# Antibody mutations against a Pseudomonas DUF3077 protein

The target is a DUF3077 domain-containing protein from the Pseudomonas aeruginosa group.

Target sequence (residues cited without a prefix): MKDITTSEYSFDTCGEASKRQLLLSVKQGIDALDALENAVFLIGSAKEPIFSAAMGEQPLEHNPAWLVHHALQTAEAVIYGVIAGMEDKKEGSK

Starting antibody Fv (heavy chain H: and light chain L:, each numbered sequentially): VH: EVKLEESGGGLVQPGGSMKLSCVASGFNPIKLIYNWVRQSPEKGLEWVAEIEEDFLTEVTYYAESVKGRFTISSDKSKRSVYLQMNNLRAEDTGIYFCSLERLNRWYWGQGTLVTVSS VL: QAVVTQESALTTSPGETVTLTCRSSTGDVLSGYQVNWVQEKPDHLFTGLIGGTSIRNPGVPARFSGSLIGDKAALTITGAQTDDEAIYFCALWAGNEYVFGGGTKLTVL

Predicted structure:
């Protein structure tokens, strides 16, 4: 586990759609366990407003909905960086 | 290791139809972008079509030269992507490659030859 | 209609550093653009090298690196080897389609 680190993974399309430009990147070399703990935090934070909307307490739309979407997108990207790092280590050890 | 194996090419007359297949393996299914790319002596490498697979959505794109004649599709359960080619023309002749974009990395198959000739 | 331009041919020697470039007719190649580099060897054997601007595919030797230089994308081979003799294509997304360059034939003498 401590020998596994993230690989670079770029995400979050921005600007002109015709360019498919990616704004954010998961940094290469982050400890996989630390990265995954951050992903869990992001997912946990996103669950709260979703649950509140499901219970009828607060609607989830417009800016709050986009923040939840971005938190989940970021968590997903972090996990992809860890997966890529694990796959890259397997190829390098071959 | 990511592997892509194309099949279905061959000789076909102008106006005919053909369906290409690509079987993908060696990875867990996460967000995937499949492409068909063709190579000919006259035009070099030419992108043909793309299908972006996510859990609830599929988005397709086509080169202008093939719109209305070609259809890209996929079958997630078989890890397969297809290219249905209708109303084929001589200029569609080439080697057709399946490629996969996964985790910002781009993988290629070995190609299948399509010859459109009388 | 976007056009991607590459050097048609380059010659280098074993051990030398060589840089291939990739220019878009739609404007500068900027940070975050998804520039892909692929190597073609005989007979039509394509190997993906770089995704995004600089992300190396697994198993690709470290001597291959992707970057931006000025207004162009670049593929640099640091310490070229004789088996790097190949045709190198770049591609980028432009207006609902990928556009490939014409390819650079690299000769290593």
């Amino acid at each position: 586990m401590k020998d596994i680190t993230t690989s670079e993974y770029s995400f979050d399309t921005c600007g002109e759609a015709s360019k498919r430009q990616l704004l954010l990147s998961v940094k290469q070399g982050i400890d996989a366990l630390d990265a995954l703990e951050n992903a869990v935090f992001l997912i946990g934070s996103a669950k709260e407003p979703i649950f509140s909307a499901a219970m009828g307490e607060q609607p989830l739309e417009h800016n709050p909905a986009w923040l939840v979407h971005h938190a989940l997108q970021t968590a997903e990207a972090v996990i992809y960086g860890v997966i890529a790092g694990m796959e890259d280590k397997k190829e390098g050890s071959k | 290791e990511v592997k892509l194996e194309e099949s279905g090419g061959g000789l076909v007359q102008p106006g005919g139809s053909m369906k290409l297949s690509c079987v993908a393996s060696g990875f867990n299914p996460i967000k995937l972008i499949y492409n068909w790319v063709r190579q000919s002596p006259e035009k070099g490498l030419e992108w043909v079509a793309e299908i972006e697979e996510d859990f609830l959505t599929e988005v397709t794109y086509y080169a202008e030269s093939v719109k209305g004649r070609f259809t890209i599709s996929s079958d997630k359960s078989k890890r397969s992507v297809y290219l249905q080619m209708n109303n084929l023309r001589a200029e569609d002749t080439g080697i057709y490659f399946c490629s996969l974009e996964r985790l910002n990395r781009w993988y290629w198959g070995q190609g299948t030859l399509v010859t459109v000739s009388s | 209609q976007a056009v991607v331009t590459q050097e048609s041919a380059l010659t280098t020697s074993p051990g030398e550093t060589v840089t291939l470039t990739c220019r878009s007719s739609t404007g500068d190649v900027l940070s975050g653009y998804q520039v892909n580099w692929v190597q073609e060897k005989p007979d039509h054997l394509f190997t993906g090298l770089i995704g995004g601007t600089s992300i190396r595919n697994p198993g690709v030797p470290a001597r291959f690196s992707g970057s931006l230089i000025g207004d162009k994308a670049a593929l640099t081979i640091t310490g070229a080897q004789t088996d790097d003799e190949a045709i190198y294509f770049c591609a980028l997304w432009a207006g609902n389609e990928y556009v490939f360059g014409g390819g650079t034939k690299l000769t290593v003498l």

All structures and outcomes here are computed rather than measured, with each effect based on how a model rates the interface.

## Design 1: L to Y at position H:103, Y to E at position L:33

In the starting antibody, the initial reference, H:L103 packs against Y9, Y80 and A84, and L:Y33 against K19 and Q21. What do a bulkier residue and an acid do in their places?

Prediction: Computed binding goes down sharply, and the model cannot place the antibody reliably. Crowding at H:103 or lost ring packing at L:33 could be responsible. Neither mutation is kept.

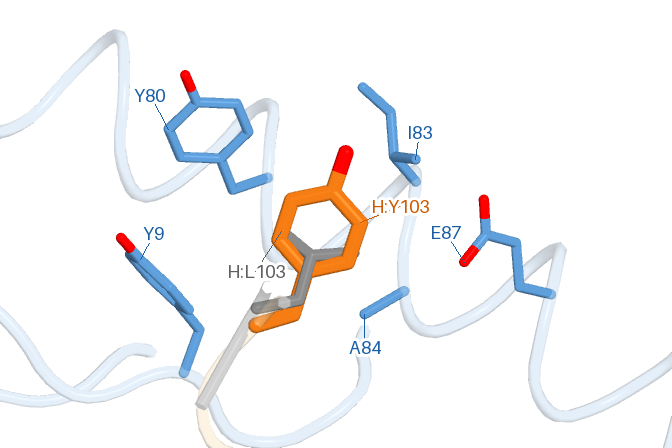
L to Y at position H:103 near Y9, Y80 and A84, with the old side chain gray, the new one orange and target residues blue. The close-ups each come from a single predicted structure, whose polar contacts are dashed; the text follows the consensus of the predictions, so the two can differ.

## Design 2: S to P at position L:54

L:S54 only grazes E8. How does a rigid proline fare here?

Prediction: Predicted affinity is essentially unchanged. The proline rests against E8, while L:Q34 loses its hydrogen bond to the R20 backbone, so gain and loss may cancel. The reference stays.

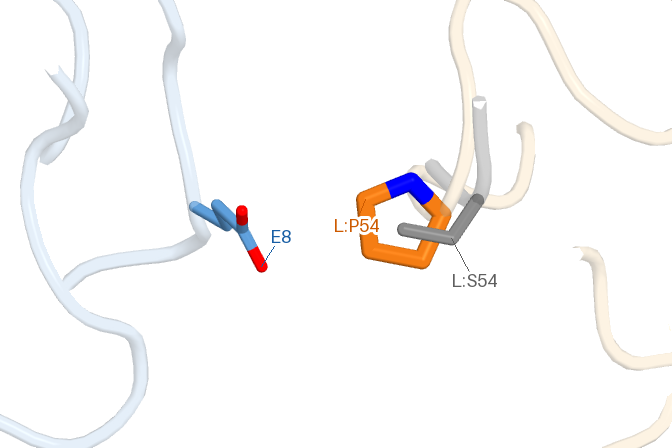
S to P at position L:54, beside E8.

## Design 3: L to G at position H:103, S to Q at position L:54

H:L103 sits against Y9, Y80 and A84, and L:S54 brushes E8. What follows from removing one side chain and lengthening the other?

Prediction: The predicted effect is strongly negative, with no dependable binding mode. Glycine probably leaves a hydrophobic patch uncovered and loosens CDR-H3, though the glutamine may contribute. Both mutations are dropped.

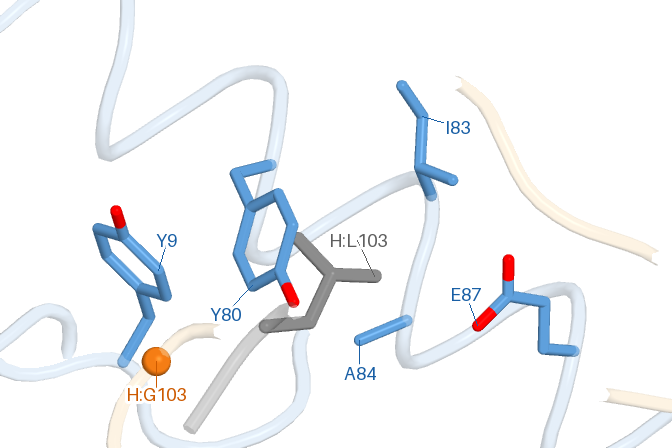
L to G at position H:103, with Y9, Y80 and A84.

## Design 4: N to V at position H:104, S to T at position L:31

H:N104 touches Y9 and hydrogen-bonds to the S10 backbone, while the L:S31 backbone bonds to Q21. Do beta-branched replacements matter?

Prediction: Computed binding holds steady. Valine keeps the Y9 contact without the S10 bond, and threonine preserves the bond to Q21. Elsewhere, new packing on Y80 and I83 may offset the loss of L:Q34's bond to R20 and the approach of H:D54 to the like-charged E76. The reference is retained.

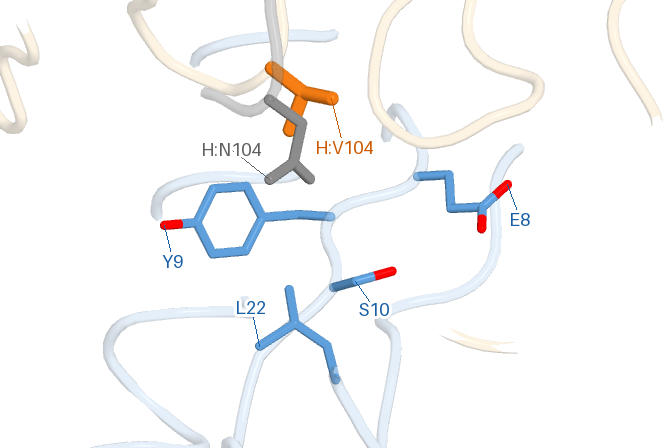
N to V at position H:104, near Y9 and S10.

## Design 5: V to L at position L:29, Y to L at position L:98

L:V29 has no stable contact with the target, and L:Y98 just reaches R20. What do two leucines change?

Prediction: The predicted effect is neutral. Neither leucine engages the target. H:K31 gains contact with Y80 and L:N96 with S18, but light-chain hydrogen bonds to S18, K19 and Q21 disappear, suggesting an even trade. The pair is not adopted.

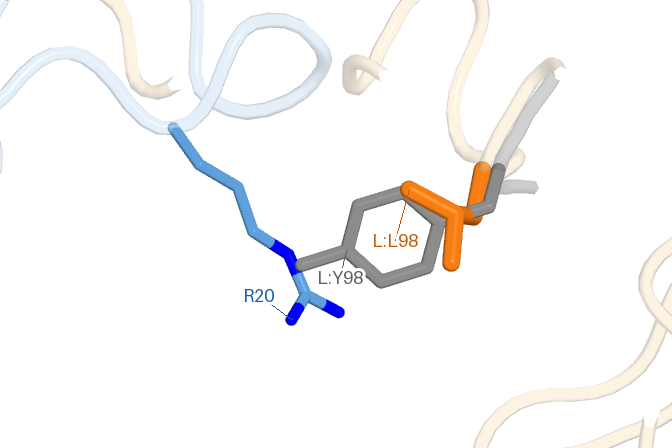
Y to L at position L:98, shown with R20.

## Design 6: G to P at position L:32, Y to T at position L:33

L:G32 forms a backbone-to-backbone hydrogen bond with L22, and L:Y33 lies against K19 and Q21. How does this stretch of CDR-L1 respond?

Prediction: Predicted affinity falls, and the complex becomes uncertain. Proline restricts the backbone and has no amide hydrogen to donate, while threonine offers less surface than tyrosine. Either could disturb the fit, and neither carries forward.

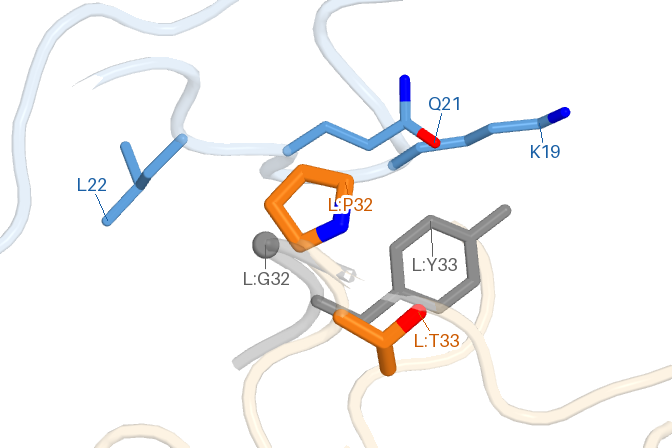
G to P at position L:32 and Y to T at position L:33, by K19, Q21 and L22.

## Design 7: N to D at position H:104, Y to G at position L:33

H:N104 contacts Y9 and the S10 backbone, and L:Y33 covers K19 and Q21. What is the effect of adding a charge and removing a ring?

Prediction: The pair is computed to be unfavorable, and no trustworthy pose emerges. Since H:104 accepts valine in design 4, suspicion falls on the missing tyrosine, although aspartate could also be repelled by nearby E8. The reference stands.

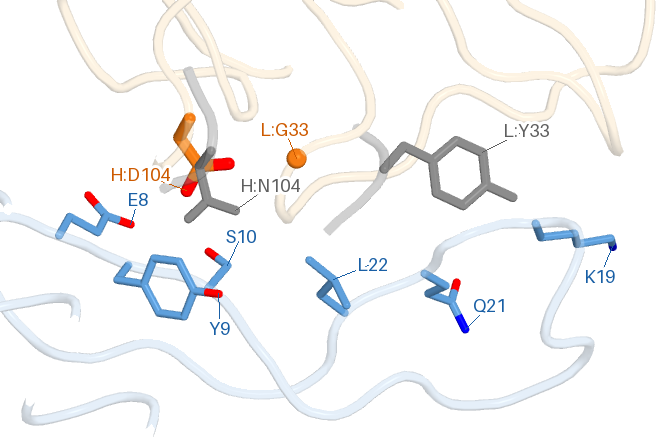
N to D at position H:104 and Y to G at position L:33, with Y9, S10, K19 and Q21.

## Design 8: N to L at position H:28, W to D at position L:93

H:N28 makes no lasting target contact, and L:W93 leans on R20. How do a hydrophobic residue and an acid compare?

Prediction: Predicted affinity rises, making this the new reference. L:D93 keeps the R20 contact and adds a salt bridge, while H:L28 lightly touches E87. H:K31 picks up Y80 and H:R105 bonds to S7, but H:D54 nears E76, H:N104 releases Y9 and S10, and L:T26 releases K19. The salt bridge is a tempting explanation, but this design cannot separate the two mutations.

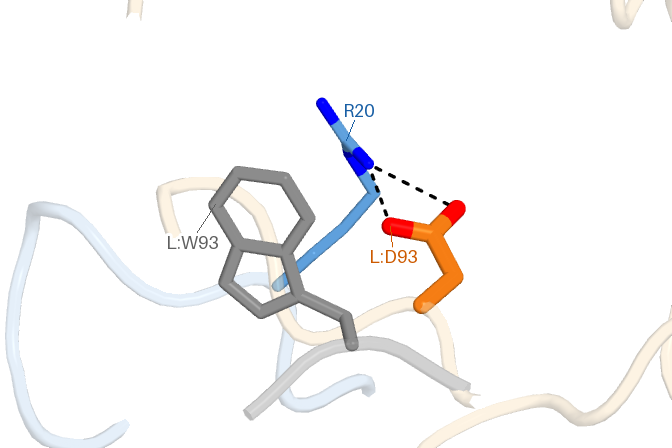
W to D at position L:93 beside R20, with the old binder overlaid on the new pose.

## Design 9: I to E at position H:33, N to S at position L:96

H:I33 skims R20. In the current reference, L:N96 packs against S18 and hydrogen-bonds to it, including backbone to backbone. What happens with another acid near R20 and a shorter residue near S18?

Prediction: Predicted affinity decreases steeply. H:E33 forms a salt bridge with R20, but H:E50 loses its own, so the acids seem to compete. L:S96 lets go of S18, and the L:S31 bond to Q21 also breaks. Both mutations are discarded.

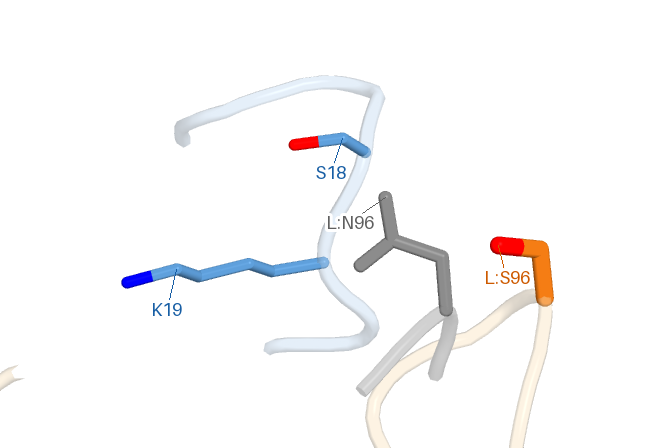
N to S at position L:96, near S18 and K19.

## Design 10: K to V at position H:31, L to M at position H:103

H:K31 rests on Y80, and H:L103 on Y9, Y80 and A84. Can other nonpolar side chains do these jobs?

Prediction: Computed binding goes down, so the reference is kept. Valine still meets Y80, and methionine adds I83 to leucine's partners. The contacts do not explain the decline, though methionine's flexibility may carry a cost.

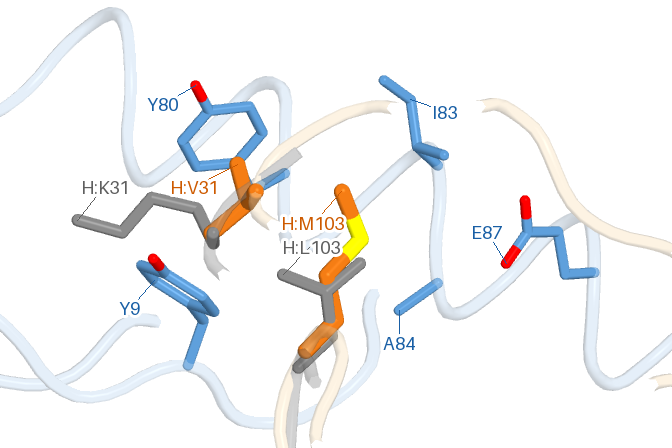
K to V at position H:31 and L to M at position H:103, around Y9, Y80, I83 and A84.

## Design 11: E to S at position H:50, L to T at position H:103

H:E50 forms a salt bridge with R20, and H:L103 spans Y9, Y80 and A84. How do small hydroxyl-bearing residues perform?

Prediction: The predicted effect is negative. Serine loses R20, threonine reaches only A84, and H:I30 slips off I83. A new bond from L:N96 to K19 apparently cannot make up for the lost charge pairing and packing. Neither mutation is retained.

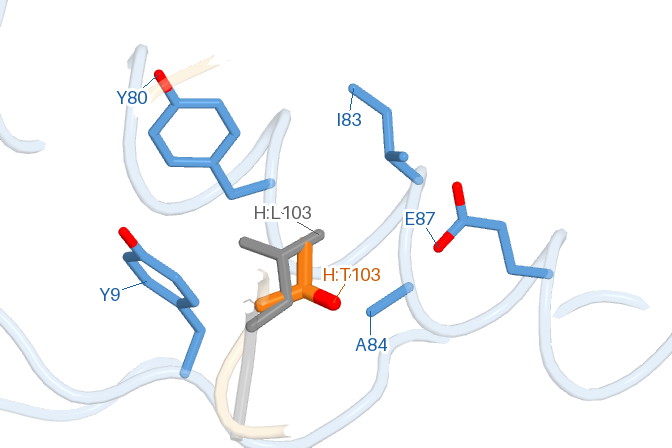
L to T at position H:103, with Y9, Y80 and A84.

## Design 12: D to W at position L:93, Y to L at position L:98

L:D93 packs against R20 and pairs with its charge, while L:Y98 now has no steady partner on the target. What comes of restoring tryptophan alongside a leucine?

Prediction: Predicted affinity increases, and this becomes the reference. L:W93 lies against both K19 and R20, and L:L98 stays clear of the target. H:N104 regains Y9 and S10 and L:T26 regains K19, while contacts from H:I30 to I83, H:R105 to S7 and L:Y33 to R20 lapse.

The L:93 salt bridge is therefore dispensable. Broad aromatic packing may serve better, and H:L28 may underlie the gain in design 8, but neither is tested alone.

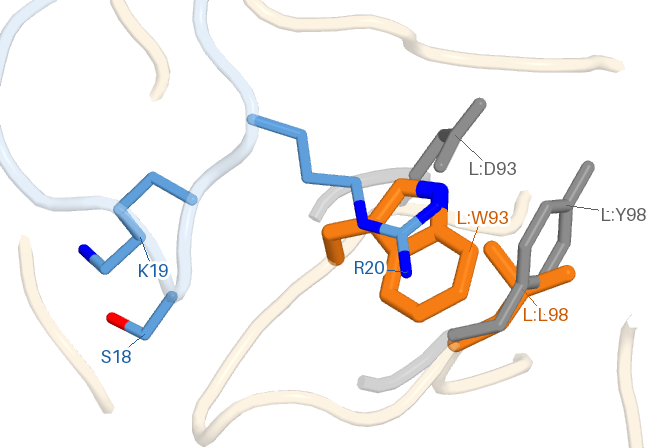
D to W at position L:93 and Y to L at position L:98 near S18, K19 and R20, with the old binder overlaid on the new pose.

## Design 13: R to Y at position H:102

H:R102 in CDR-H3 forms a salt bridge with E87. How does an uncharged aromatic residue compare?

Prediction: This single mutation is computed to be favorable and joins the reference. Tyrosine both hydrogen-bonds to E87 and packs against it. H:L28 gains contact with I83, while H:L103 loses Y9. A ring with a polar tip probably fits this helical surface better than a flexible charged chain.

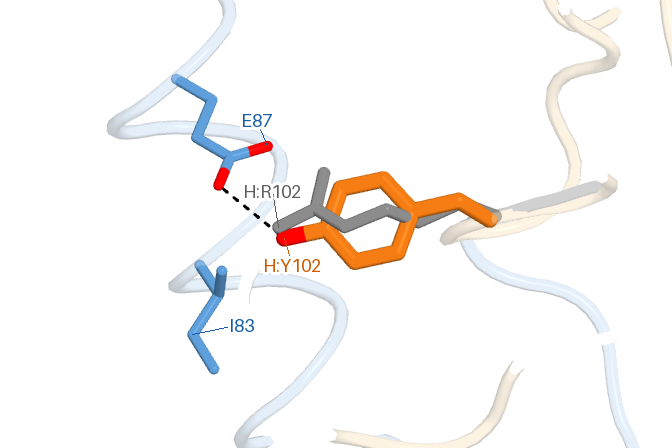
R to Y at position H:102, beside I83 and E87.

## Design 14: P to K at position L:58

L:P58 rests against E91. What does a positive charge do near this acidic stretch?

Prediction: Predicted affinity stays level. Lysine keeps the E91 contact and hydrogen-bonds to the E87 backbone, but forms no salt bridge. The extra bond may be worth little in competition with water. Proline remains.

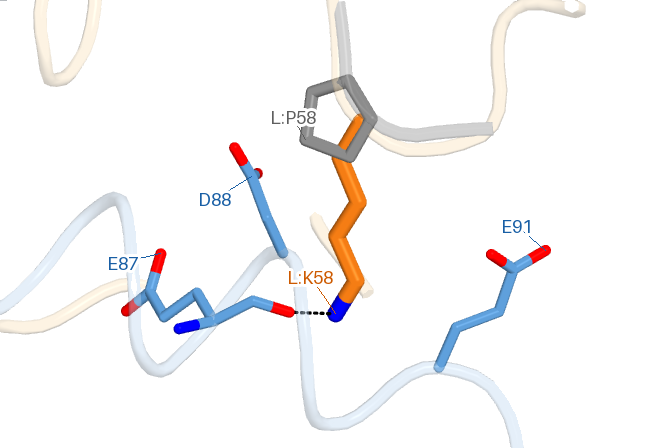
P to K at position L:58, near E87, D88 and E91.

## Design 15: K to R at position H:31

H:K31 packs against Y80. Does the choice of basic residue matter?

Prediction: The mutation is computed to be neutral. Arginine keeps the packing and adds a hydrogen bond to Y80 through its own backbone. The two long side chains appear interchangeable, and the reference keeps lysine.

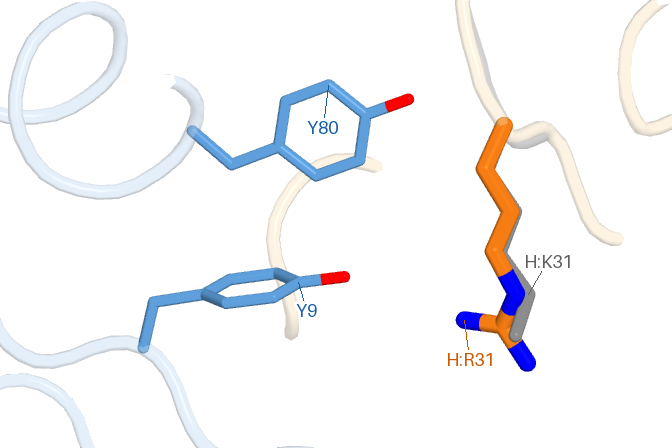
K to R at position H:31, with Y9 and Y80.

## Design 16: E to Q at position H:53, W to F at position H:106

Neither H:E53 nor H:W106 has a stable target contact. What do conservative mutations here achieve?

Prediction: Computed binding is about the same. The replacements also stay off the target, which likely explains the indifference. They are not carried forward.

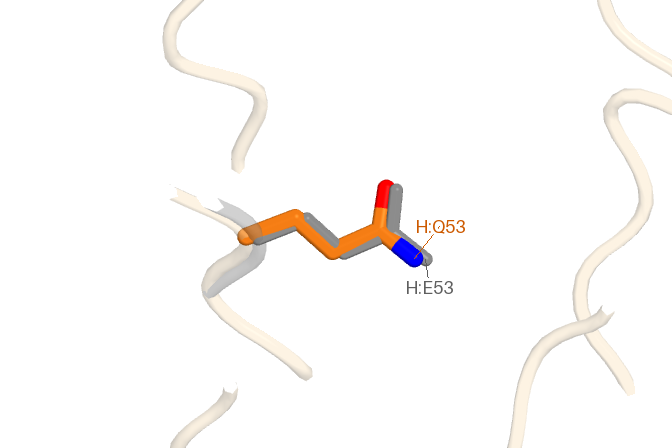
E to Q at position H:53, with no target residue close enough to draw.

## Design 17: Y to K at position H:102

H:Y102 packs against E87 and hydrogen-bonds to it. What happens when lysine faces this acid?

Prediction: Predicted affinity falls, and tyrosine stays. Lysine forms a salt bridge with E87 but lacks the ring's packing. H:L28 loses I83 and H:I30 loses Y80, while H:F27, H:P29 and H:L103 gain I83, Y80 and Y9, respectively. Both basic residues trail tyrosine, suggesting that packing matters more than charge here.

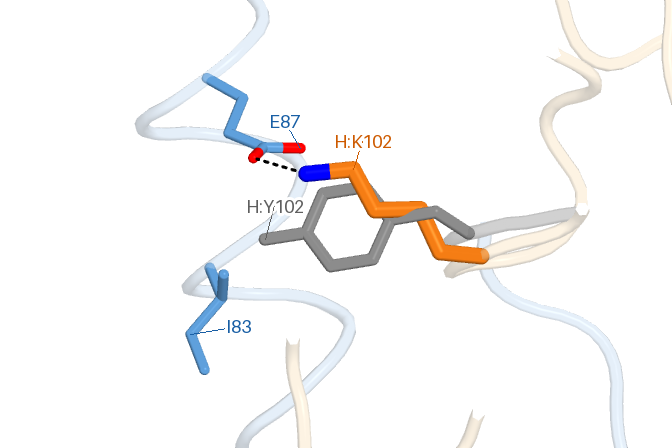
Y to K at position H:102, beside I83 and E87.

## The final antibody

Design 13 is the best overall, with a confidently modelled interface and much higher predicted affinity than the start. It carries N to L at position H:28, R to Y at position H:102 and Y to L at position L:98.

Final sequence: VH: EVKLEESGGGLVQPGGSMKLSCVASGFLPIKLIYNWVRQSPEKGLEWVAEIEEDFLTEVTYYAESVKGRFTISSDKSKRSVYLQMNNLRAEDTGIYFCSLEYLNRWYWGQGTLVTVSS VL: QAVVTQESALTTSPGETVTLTCRSSTGDVLSGYQVNWVQEKPDHLFTGLIGGTSIRNPGVPARFSGSLIGDKAALTITGAQTDDEAIYFCALWAGNELVFGGGTKLTVL

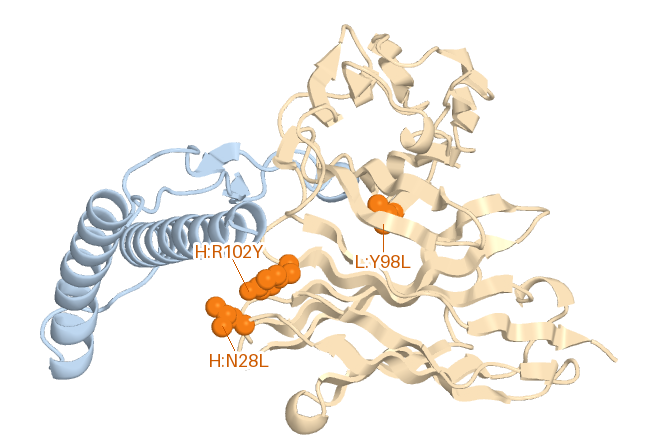
The whole final complex, with the target pale blue, the binder pale orange and side chains that differ from the start as orange spheres.

## What the predictions favor

On the helix bearing Y80, I83, A84 and E87, the predictions favor packing. Tyrosine at H:102 has the clearest support, from single mutations. Leucine suits H:103, where every replacement lowers predicted affinity, although always alongside another mutation. H:L28, H:I30 and a long side chain at H:31 cover I83 and Y80. Nearby, H:R105 pairs with D88, and H:N104 meets Y9 and S10, though valine is tolerated there.

Along S18 to L22, the favored arrangement has aromatic rings at L:33 and L:93, glycine at L:32 and asparagine at L:96, with an acid at H:50 for R20. Positions L:54 and L:58 tolerate the proline and lysine tried there without predicted gain.

The results argue against replacing H:L103 or L:Y33, putting proline at L:32, or adding an acid at H:33 that competes with H:E50. Above all, avoid giving up good packing merely to make a salt bridge.